Designing a helical minibinder for a GerMN domain protein

How can a few helices hold on to a surface that is part oily and part polar? The target, a GerMN domain-containing protein from Pseudonocardiaceae, presents hydrophobic side chains, backbone groups and charges close together. A binder has to cover the oily parts while replacing the water it strips from the polar ones. The structures and binding outcomes here are all computer predictions, not measurements.

Target sequence: MRRLVVAVVLLVTGCGVRPTDPIAGSPATGALVFLVRNDAVEPVLRATRHQTDPSAALRLLAEGPSEVEQANGYRSEVPREAEPMTIEDTTVTLPIDVTTLSTVAMTQIACTAAAPGPVTLRGGGHTRGPVGCPG

Starting binder, 88 residues: SRRKRLIRIILRQSKLILKQRPNGEDKEEAEKFLQKLKQILKKLKKAKSKKAEQEISQLFQETIQEYNEKIKEPAIQIFKLLIRVIQQ

Predicted structure:
Amino acid sequence: MRRLVVAVVLLVTGCGVRPTDPIAGSPATGALVFLVRNDAVEPVLRATRHQTDPSAALRLLAEGPSEVEQANGYRSEVPREAEPMTIEDTTVTLPIDVTTLSTVAMTQIACTAAAPGPVTLRGGGHTRGPVGCPG
Amino acid sequence: SRRKRLIRIILRQSKLILKQRPNGEDKEEAEKFLQKLKQILKKLKKAKSKKAEQEISQLFQETIQEYNEKIKEPAIQIFKLLIRVIQQ
Repeated sequence: MRRLVVAVVLLVTGCGVRPTDPIAGSPATGALVFLVRNDAVEPVLRATRHQTDPSAALRLLAEGPSEVEQANGYRSEVPREAEPMTIEDTTVTLPIDVTTLSTVAMTQIACTAAAPGPVTLRGGGHTRGPVGCPG
Repeated sequence: SRRKRLIRIILRQSKLILKQRPNGEDKEEAEKFLQKLKQILKKLKKAKSKKAEQEISQLFQETIQEYNEKIKEPAIQIFKLLIRVIQQ
């Protein structure tokens, strides 16, 4: 893991961090949304024009896979009615009863939230968790 | 292994993000970029030394520069966002 991360980071820094690099001052864009493929929760990259915060990433998660993503075997167990999701620290608040969420849906939310630790899900007067992002 | 899994994810996401471009007018160049990316990641999967990894880093940098003007923002976005996947 760390050697692959270092190699890819070196590729970025070799291209992007020298004093003359026009990219060095640009904010990071895009979002990671965790969907399901072959029964595994995987990151899916979404191009965005602006820097995306965790709540915006959770909104994208609730919207579900695009047509292209569906054609490539991606699905979601997070219902559309889970929007809007908000996060503060490690607590995600949902407008639905969280006891209705599958274990897979809880994992998708935890991974997409990118919180500093396992998340607690609250909604419908119930609480579930803590749930982390495995792997 | 984790390196192999991450490489597969990177390739899959690069394909998806390039397919989802609004106009697709640079489709041939995007496909050429994806093929080059596949070759680079295949070399990275086999790399066993820091020197080999540095050489692959140089090649990837050159490939980004070559295709950034041809397919513009998608190449840069793919690169920046794949770093986030690896850092998690």

In the starting model, the binder's helices 1 and 4 meet the target around P43 and L45, and helices 1, 3 and 4 also touch its hydrophobic N-terminal stretch. Every edit is to the binder, and each mutant is built from and compared with the baseline, the best design so far.

Does L44F retain, exceed or fall short of the baseline's binding?

Prediction: It falls short. The binder's L44, in helix 2, has no steady target contact, and with phenylalanine there the model cannot place the binder reliably. The ring may disturb the binder's own packing, but the contacts offer no explanation.

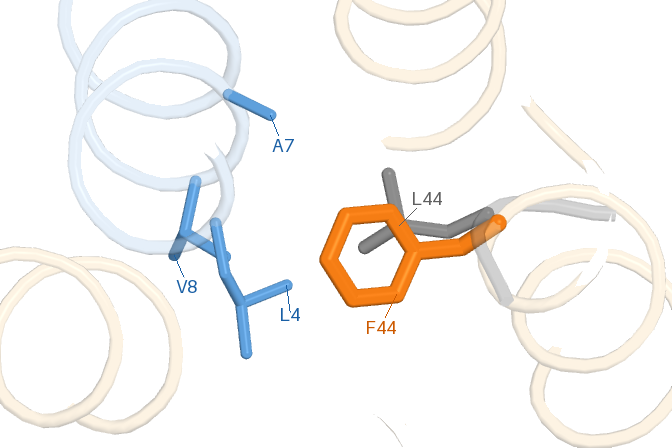
L44F laid onto the earlier pose, with the old side chain gray, the new one orange and target residues L4, A7 and V8 blue. Each close-up shows one of several predicted models, with close polar atoms joined by dashes; the description keeps to bonds found in a majority of the models.

Is the effect of L16R/E53D/L81N on affinity positive, negative or null?

Prediction: Negative, with no dependable pose. L16 in helix 1 lies against the target's N72 and Y74, L81 in helix 4 covers its T29, G30 and L45, and E53 in helix 3 only grazes its A7. Trading two interface leucines for charged or polar residues plausibly costs hydrophobic contact, though no single edit can be blamed.

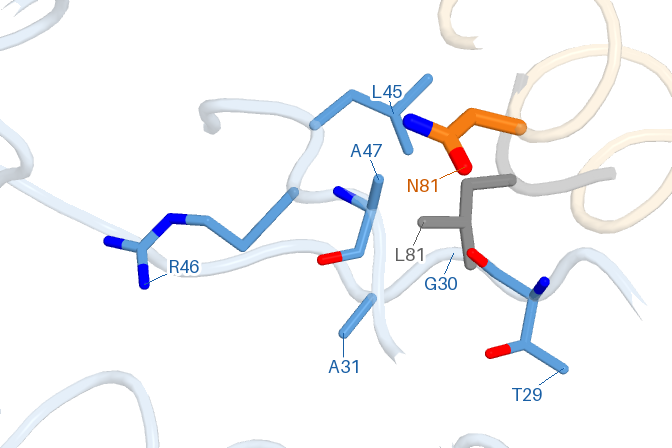
L81N with target residues T29, G30, L45 and A47.

Is R12Q/F79Y good news, bad news or neither for binding?

Prediction: Bad news, as binding suffers and the pose becomes uncertain. R12 in helix 1 forms a salt bridge with the target's E42 and rests against its Y74 and R37, despite the latter's like charge. Glutamine cannot form that bridge. F79 in helix 4, which brushes the target's V12, gains a hydroxyl at the same time, so either edit could be responsible.

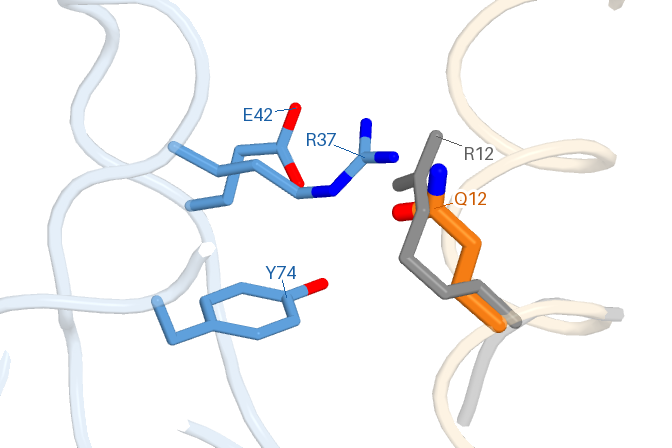
R12Q laid onto the earlier pose, with target residues R37, E42 and Y74.

In what direction, if any, does F79L move binding?

Prediction: Downward. Leucine keeps the position hydrophobic, yet no reliable complex emerges. Losing a faint touch on the target's V12 hardly explains this, so the ring may instead help support the binder's helices.

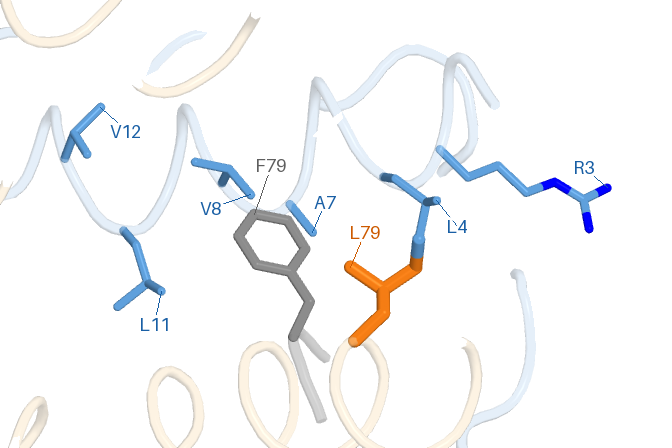
F79L with target residues including V8, L11 and V12.

Does R3K/K50R/Q65Y match, beat or trail the baseline?

Prediction: It trails, and its placement is unresolved. R3 in helix 1 leans on the target's L4, while K50 and Q65 in helix 3 have no lasting target contact. Two edits preserve positive charge and the third adds an aromatic ring. The contacts do not show which matters.

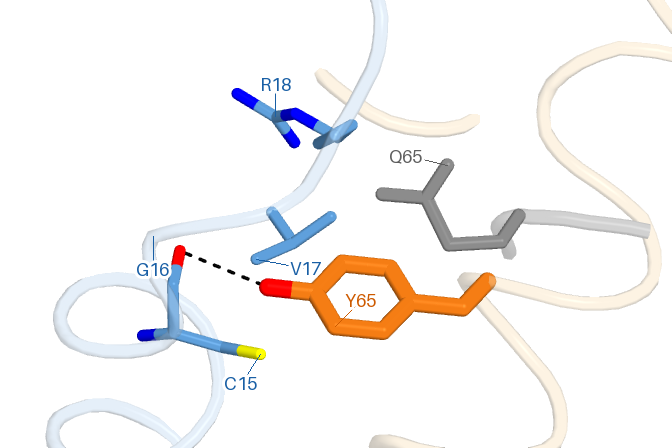
Q65Y with target residues C15, G16, V17 and R18.

Is the effect of F79N on affinity positive, negative or null?

Prediction: Negative. A small polar amide replaces the ring that skims the target's V12, and the model finds no firm pose. Since leucine also does worse here, phenylalanine's size or shape probably matters, beyond simple hydrophobicity.

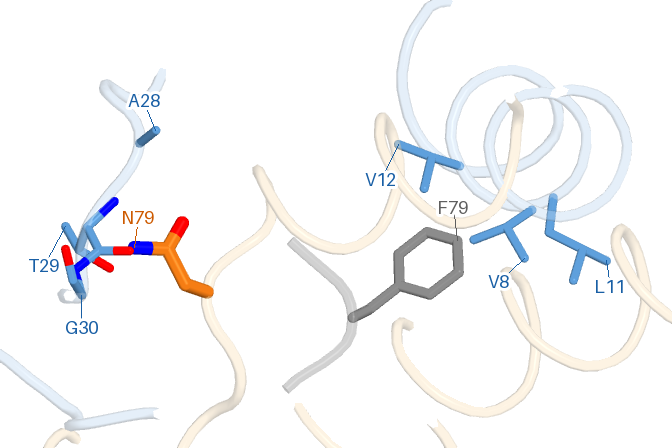
F79N laid onto the earlier pose, with target residues including V8, L11 and V12.

What kind of news is Q65F for binding?

Prediction: Bad news, for binding weakens. Q65 has no steady hold on the target, and the phenylalanine mutant has no trustworthy pose. Both aromatic residues tried here appear in weaker designs, this one on its own, but the contacts leave the reason open.

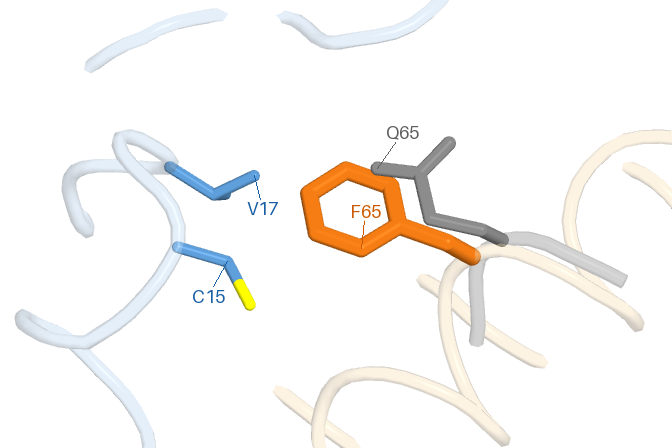
Q65F with target residues C15 and V17.

Which way, if at all, does Q13N/Q77L move binding?

Prediction: Upward. Q13 in helix 1 hydrogen bonds to the backbone of the target's P43 and L45, bonds to its Y74 and packs against its V44. Asparagine, one carbon shorter, keeps the backbone bonds and gives up the rest. In helix 4, Q77 only skirts the target's T29, L45, A47 and T48, whereas leucine settles onto A47. The binder shifts, and its K80 gains a hydrogen bond to the backbone of the target's A28.

A shorter amide may draw helix 1 closer while leucine buries a small nonpolar patch, but the two edits cannot be credited separately. Both enter the baseline.

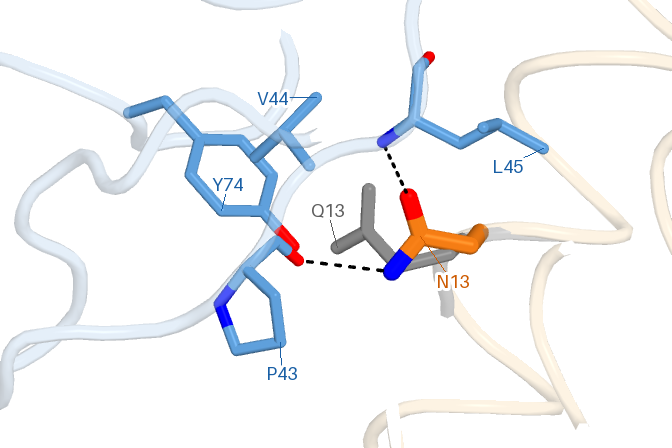
Q13N with target residues P43, V44, L45 and Y74.

Does K48I retain, exceed or fall short of the baseline's binding?

Prediction: It roughly retains it. Neither lysine nor isoleucine at this loop position keeps in contact with the target, so the added hydrophobic surface apparently has nothing to cover. The baseline keeps K48.

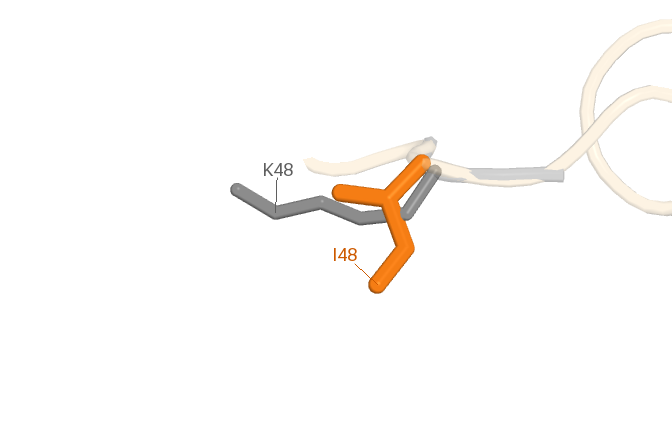
K48I, with the old binder laid onto the new pose and no target residue close enough to draw.

Is the effect of L16M on affinity positive, negative or null?

Prediction: Positive. Leucine packs against the target's N72 and Y74. Methionine keeps both and also reaches V68 and E69 on a target helix. Its longer, unbranched, flexible side chain likely follows this surface more closely without adding charge. As the only edit, L16M earns the credit and joins the baseline.

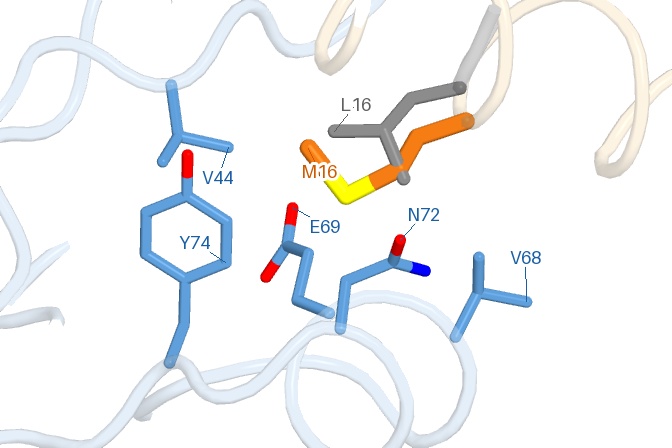
L16M with target residues V44, V68, E69, N72 and Y74.

Is Q88K good news, bad news or neither for binding?

Prediction: Neither, as binding is about the same. Q88, the binder's last residue, has no steady partner. The pose shifts and lysine brushes the target's F34, C111 and C133, but such glancing contact with uncharged residues seems to add little. The edit is not kept.

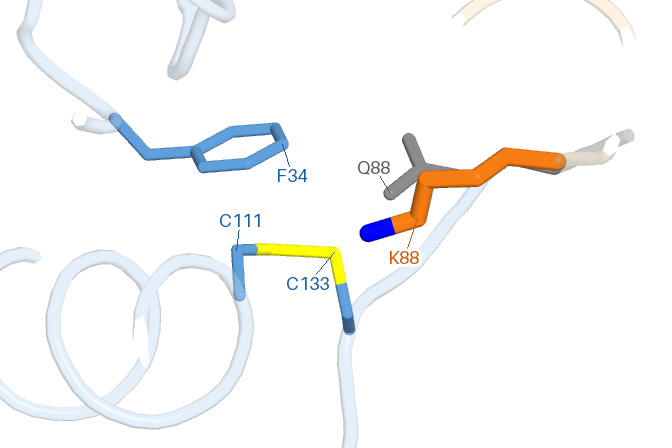
Q88K with target residues F34, C111 and C133.

In what direction, if any, does M16R/L77R/I86L move binding?

Prediction: Sharply downward, with no credible pose. In the baseline, M16 spans the target's V68, E69, N72 and Y74, L77 covers its T29 and A47, and I86 in helix 4 rests on its V5. Burying two arginines where nonpolar side chains sit is probably costly, even with the target's acidic E69 nearby. The share due to each edit is unknown.

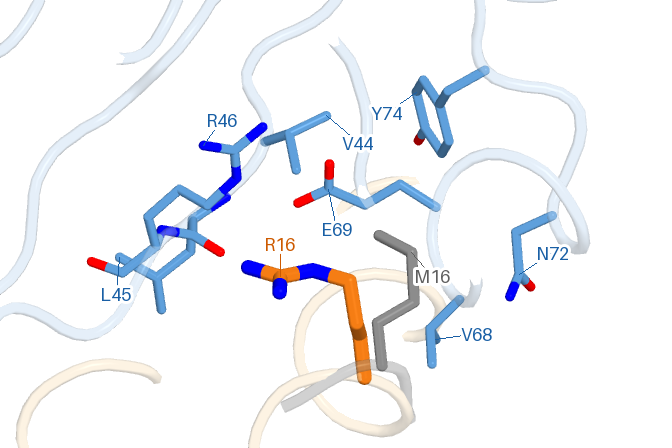
M16R laid onto the earlier pose, with target residues including V68, E69, N72 and Y74.

Does N13M/Q20I/I86W match, beat or trail the baseline?

Prediction: It trails by a wide margin, and the model cannot settle on a placement. Methionine cannot reproduce N13's hydrogen bonds to the backbone of the target's P43 and L45. Q20I changes a loop residue lying on the target's V68, and I86W puts a bulky ring where isoleucine meets the target's V5. The lost hydrogen bonds are a reasonable suspect, though they are not tested alone.

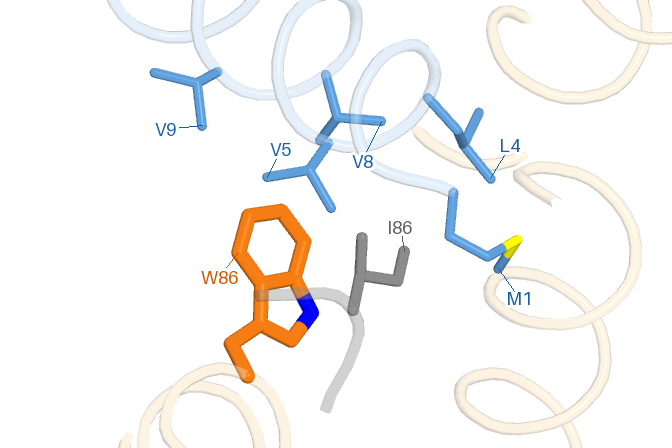
I86W laid onto the earlier pose, with target residues including L4, V5 and V8.

Is the effect of Q20E/F79Y/L81E on affinity positive, negative or null?

Prediction: Negative. E20 stays on the target's V68 and gains a hydrogen bond to its S66, but brings a negative charge close to its E69. Residue 79 moves from the target's V12 to its L45. L81 had covered that L45, while E81 scarcely reaches the target's L32.

In the shifted pose, the binder's K19 picks up the target's V68, and its I78 picks up T29 and G30. However, the binder's R5 loses a hydrogen bond to the target's V41 backbone, L77 leaves the target's A47, and R84 leaves the target's L32. Charge repulsion and lost packing plausibly outweigh the gains.

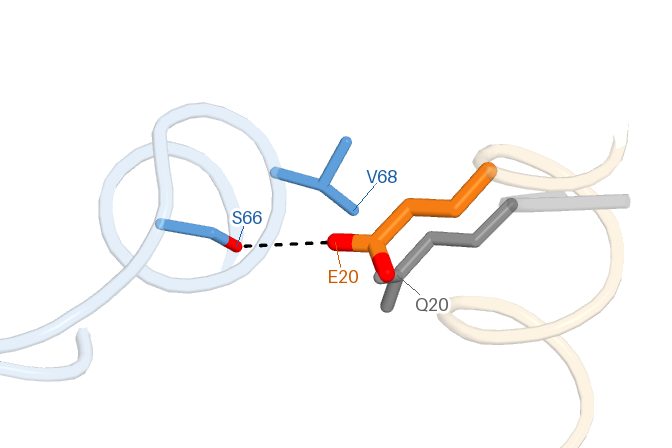
Q20E with target residues S66 and V68.

What kind of news is M16Y for binding?

Prediction: Very bad news, as binding falls steeply and no reliable pose remains. Methionine's fit against the target's V68, E69, N72 and Y74 gives way to a broad, rigid ring. With leucine tolerated, methionine better and arginine present only in weaker mutants, this spot seems to prefer a slender, uncharged side chain.

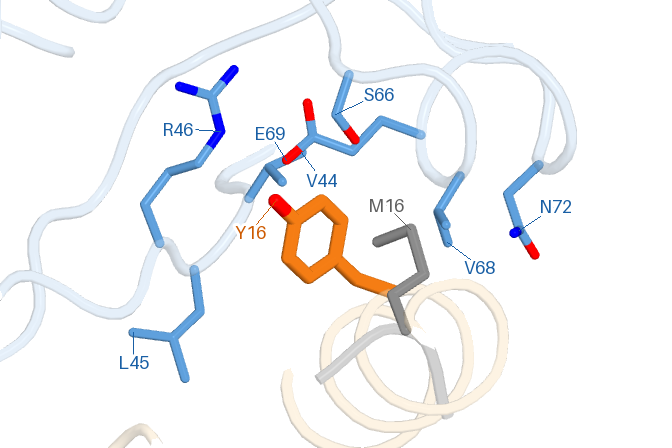
M16Y laid onto the earlier pose, with target residues including V68, E69 and N72.

Which way, if at all, does S57Q/I76E/I86L move binding?

Prediction: Upward. S57 in helix 3 grazes the target's V8 and L11, and I86 packs on its V5, but neither replacement keeps a steady contact. In helix 4, I76 brushes the target's I23, while E76 brushes its A28. The pose shifts, and the binder's L81 gains packing on the target's P43.

Loosening the hold on the target's N-terminal stretch may let helix 4 seat better on the strands, though no edit is isolated. I86L also appears in a much weaker mutant, so the arginines there look the likelier cause. All three edits are kept.

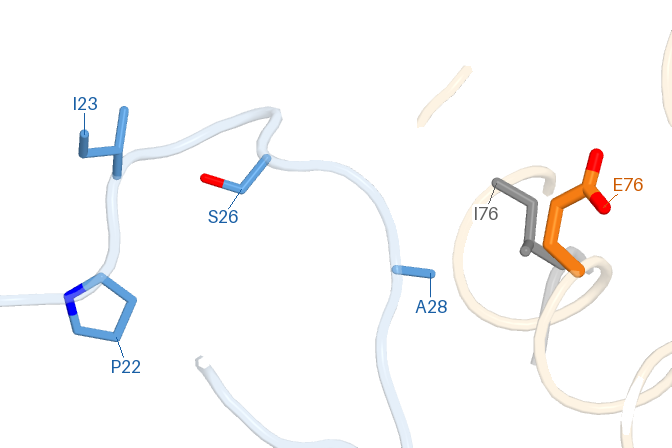
I76E with target residues P22, I23, S26 and A28.

This design is the best overall. It carries Q13N, L16M, S57Q, I76E, Q77L and I86L, and is predicted to bind far better than the start, with a confidently modelled interface.

Final binder: SRRKRLIRIILRNSKMILKQRPNGEDKEEAEKFLQKLKQILKKLKKAKSKKAEQEIQQLFQETIQEYNEKIKEPAELIFKLLIRVLQQ

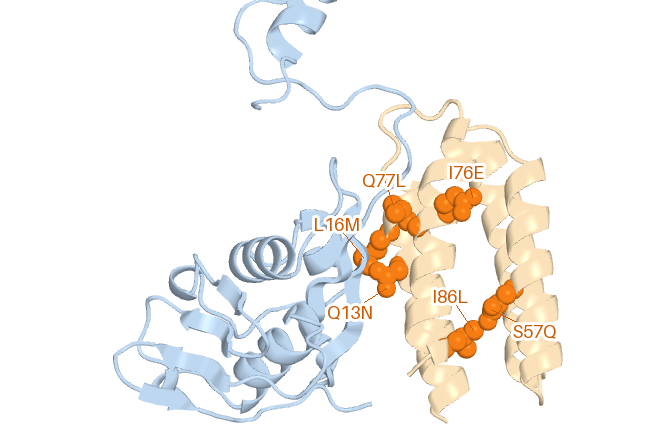
The final complex, with the target pale blue, the binder pale orange and the side chains that differ from the start as orange spheres.

What does this target want from a binder? The predictions favor helices 1 and 4 lying across the target's strands, with no steady grip on its N-terminal stretch. On the polar side, they favor a short amide at binder position 13 that hydrogen bonds to the backbone of the target's P43 and L45. In the final model, the binder's R12 pairs with the target's E42, while its R5 and K80 bond to the backbone of the target's V41 and A28, although none of these is tested alone.

On the nonpolar side, the clearest predicted preference is methionine at binder position 16, against the target's V68, E69, N72 and Y74, with the binder's neutral Q20 nearby on V68. The binder's I9 and I17 cover the target's P43 and L45. Its L77 lies on the target's A28, T29, L45 and A47, its L81 on L32 and P43, and its R84 also on L32.

The predictions disfavor tyrosine at binder position 16, aromatic rings at 65, phenylalanine at 44 and replacing F79, even though some of these positions hardly meet the target. On the weaker evidence of combined edits, they also discourage charged or polar residues at 16, 77 and 81, an acid at 20, and removing the charge at 12 or the amide at 13.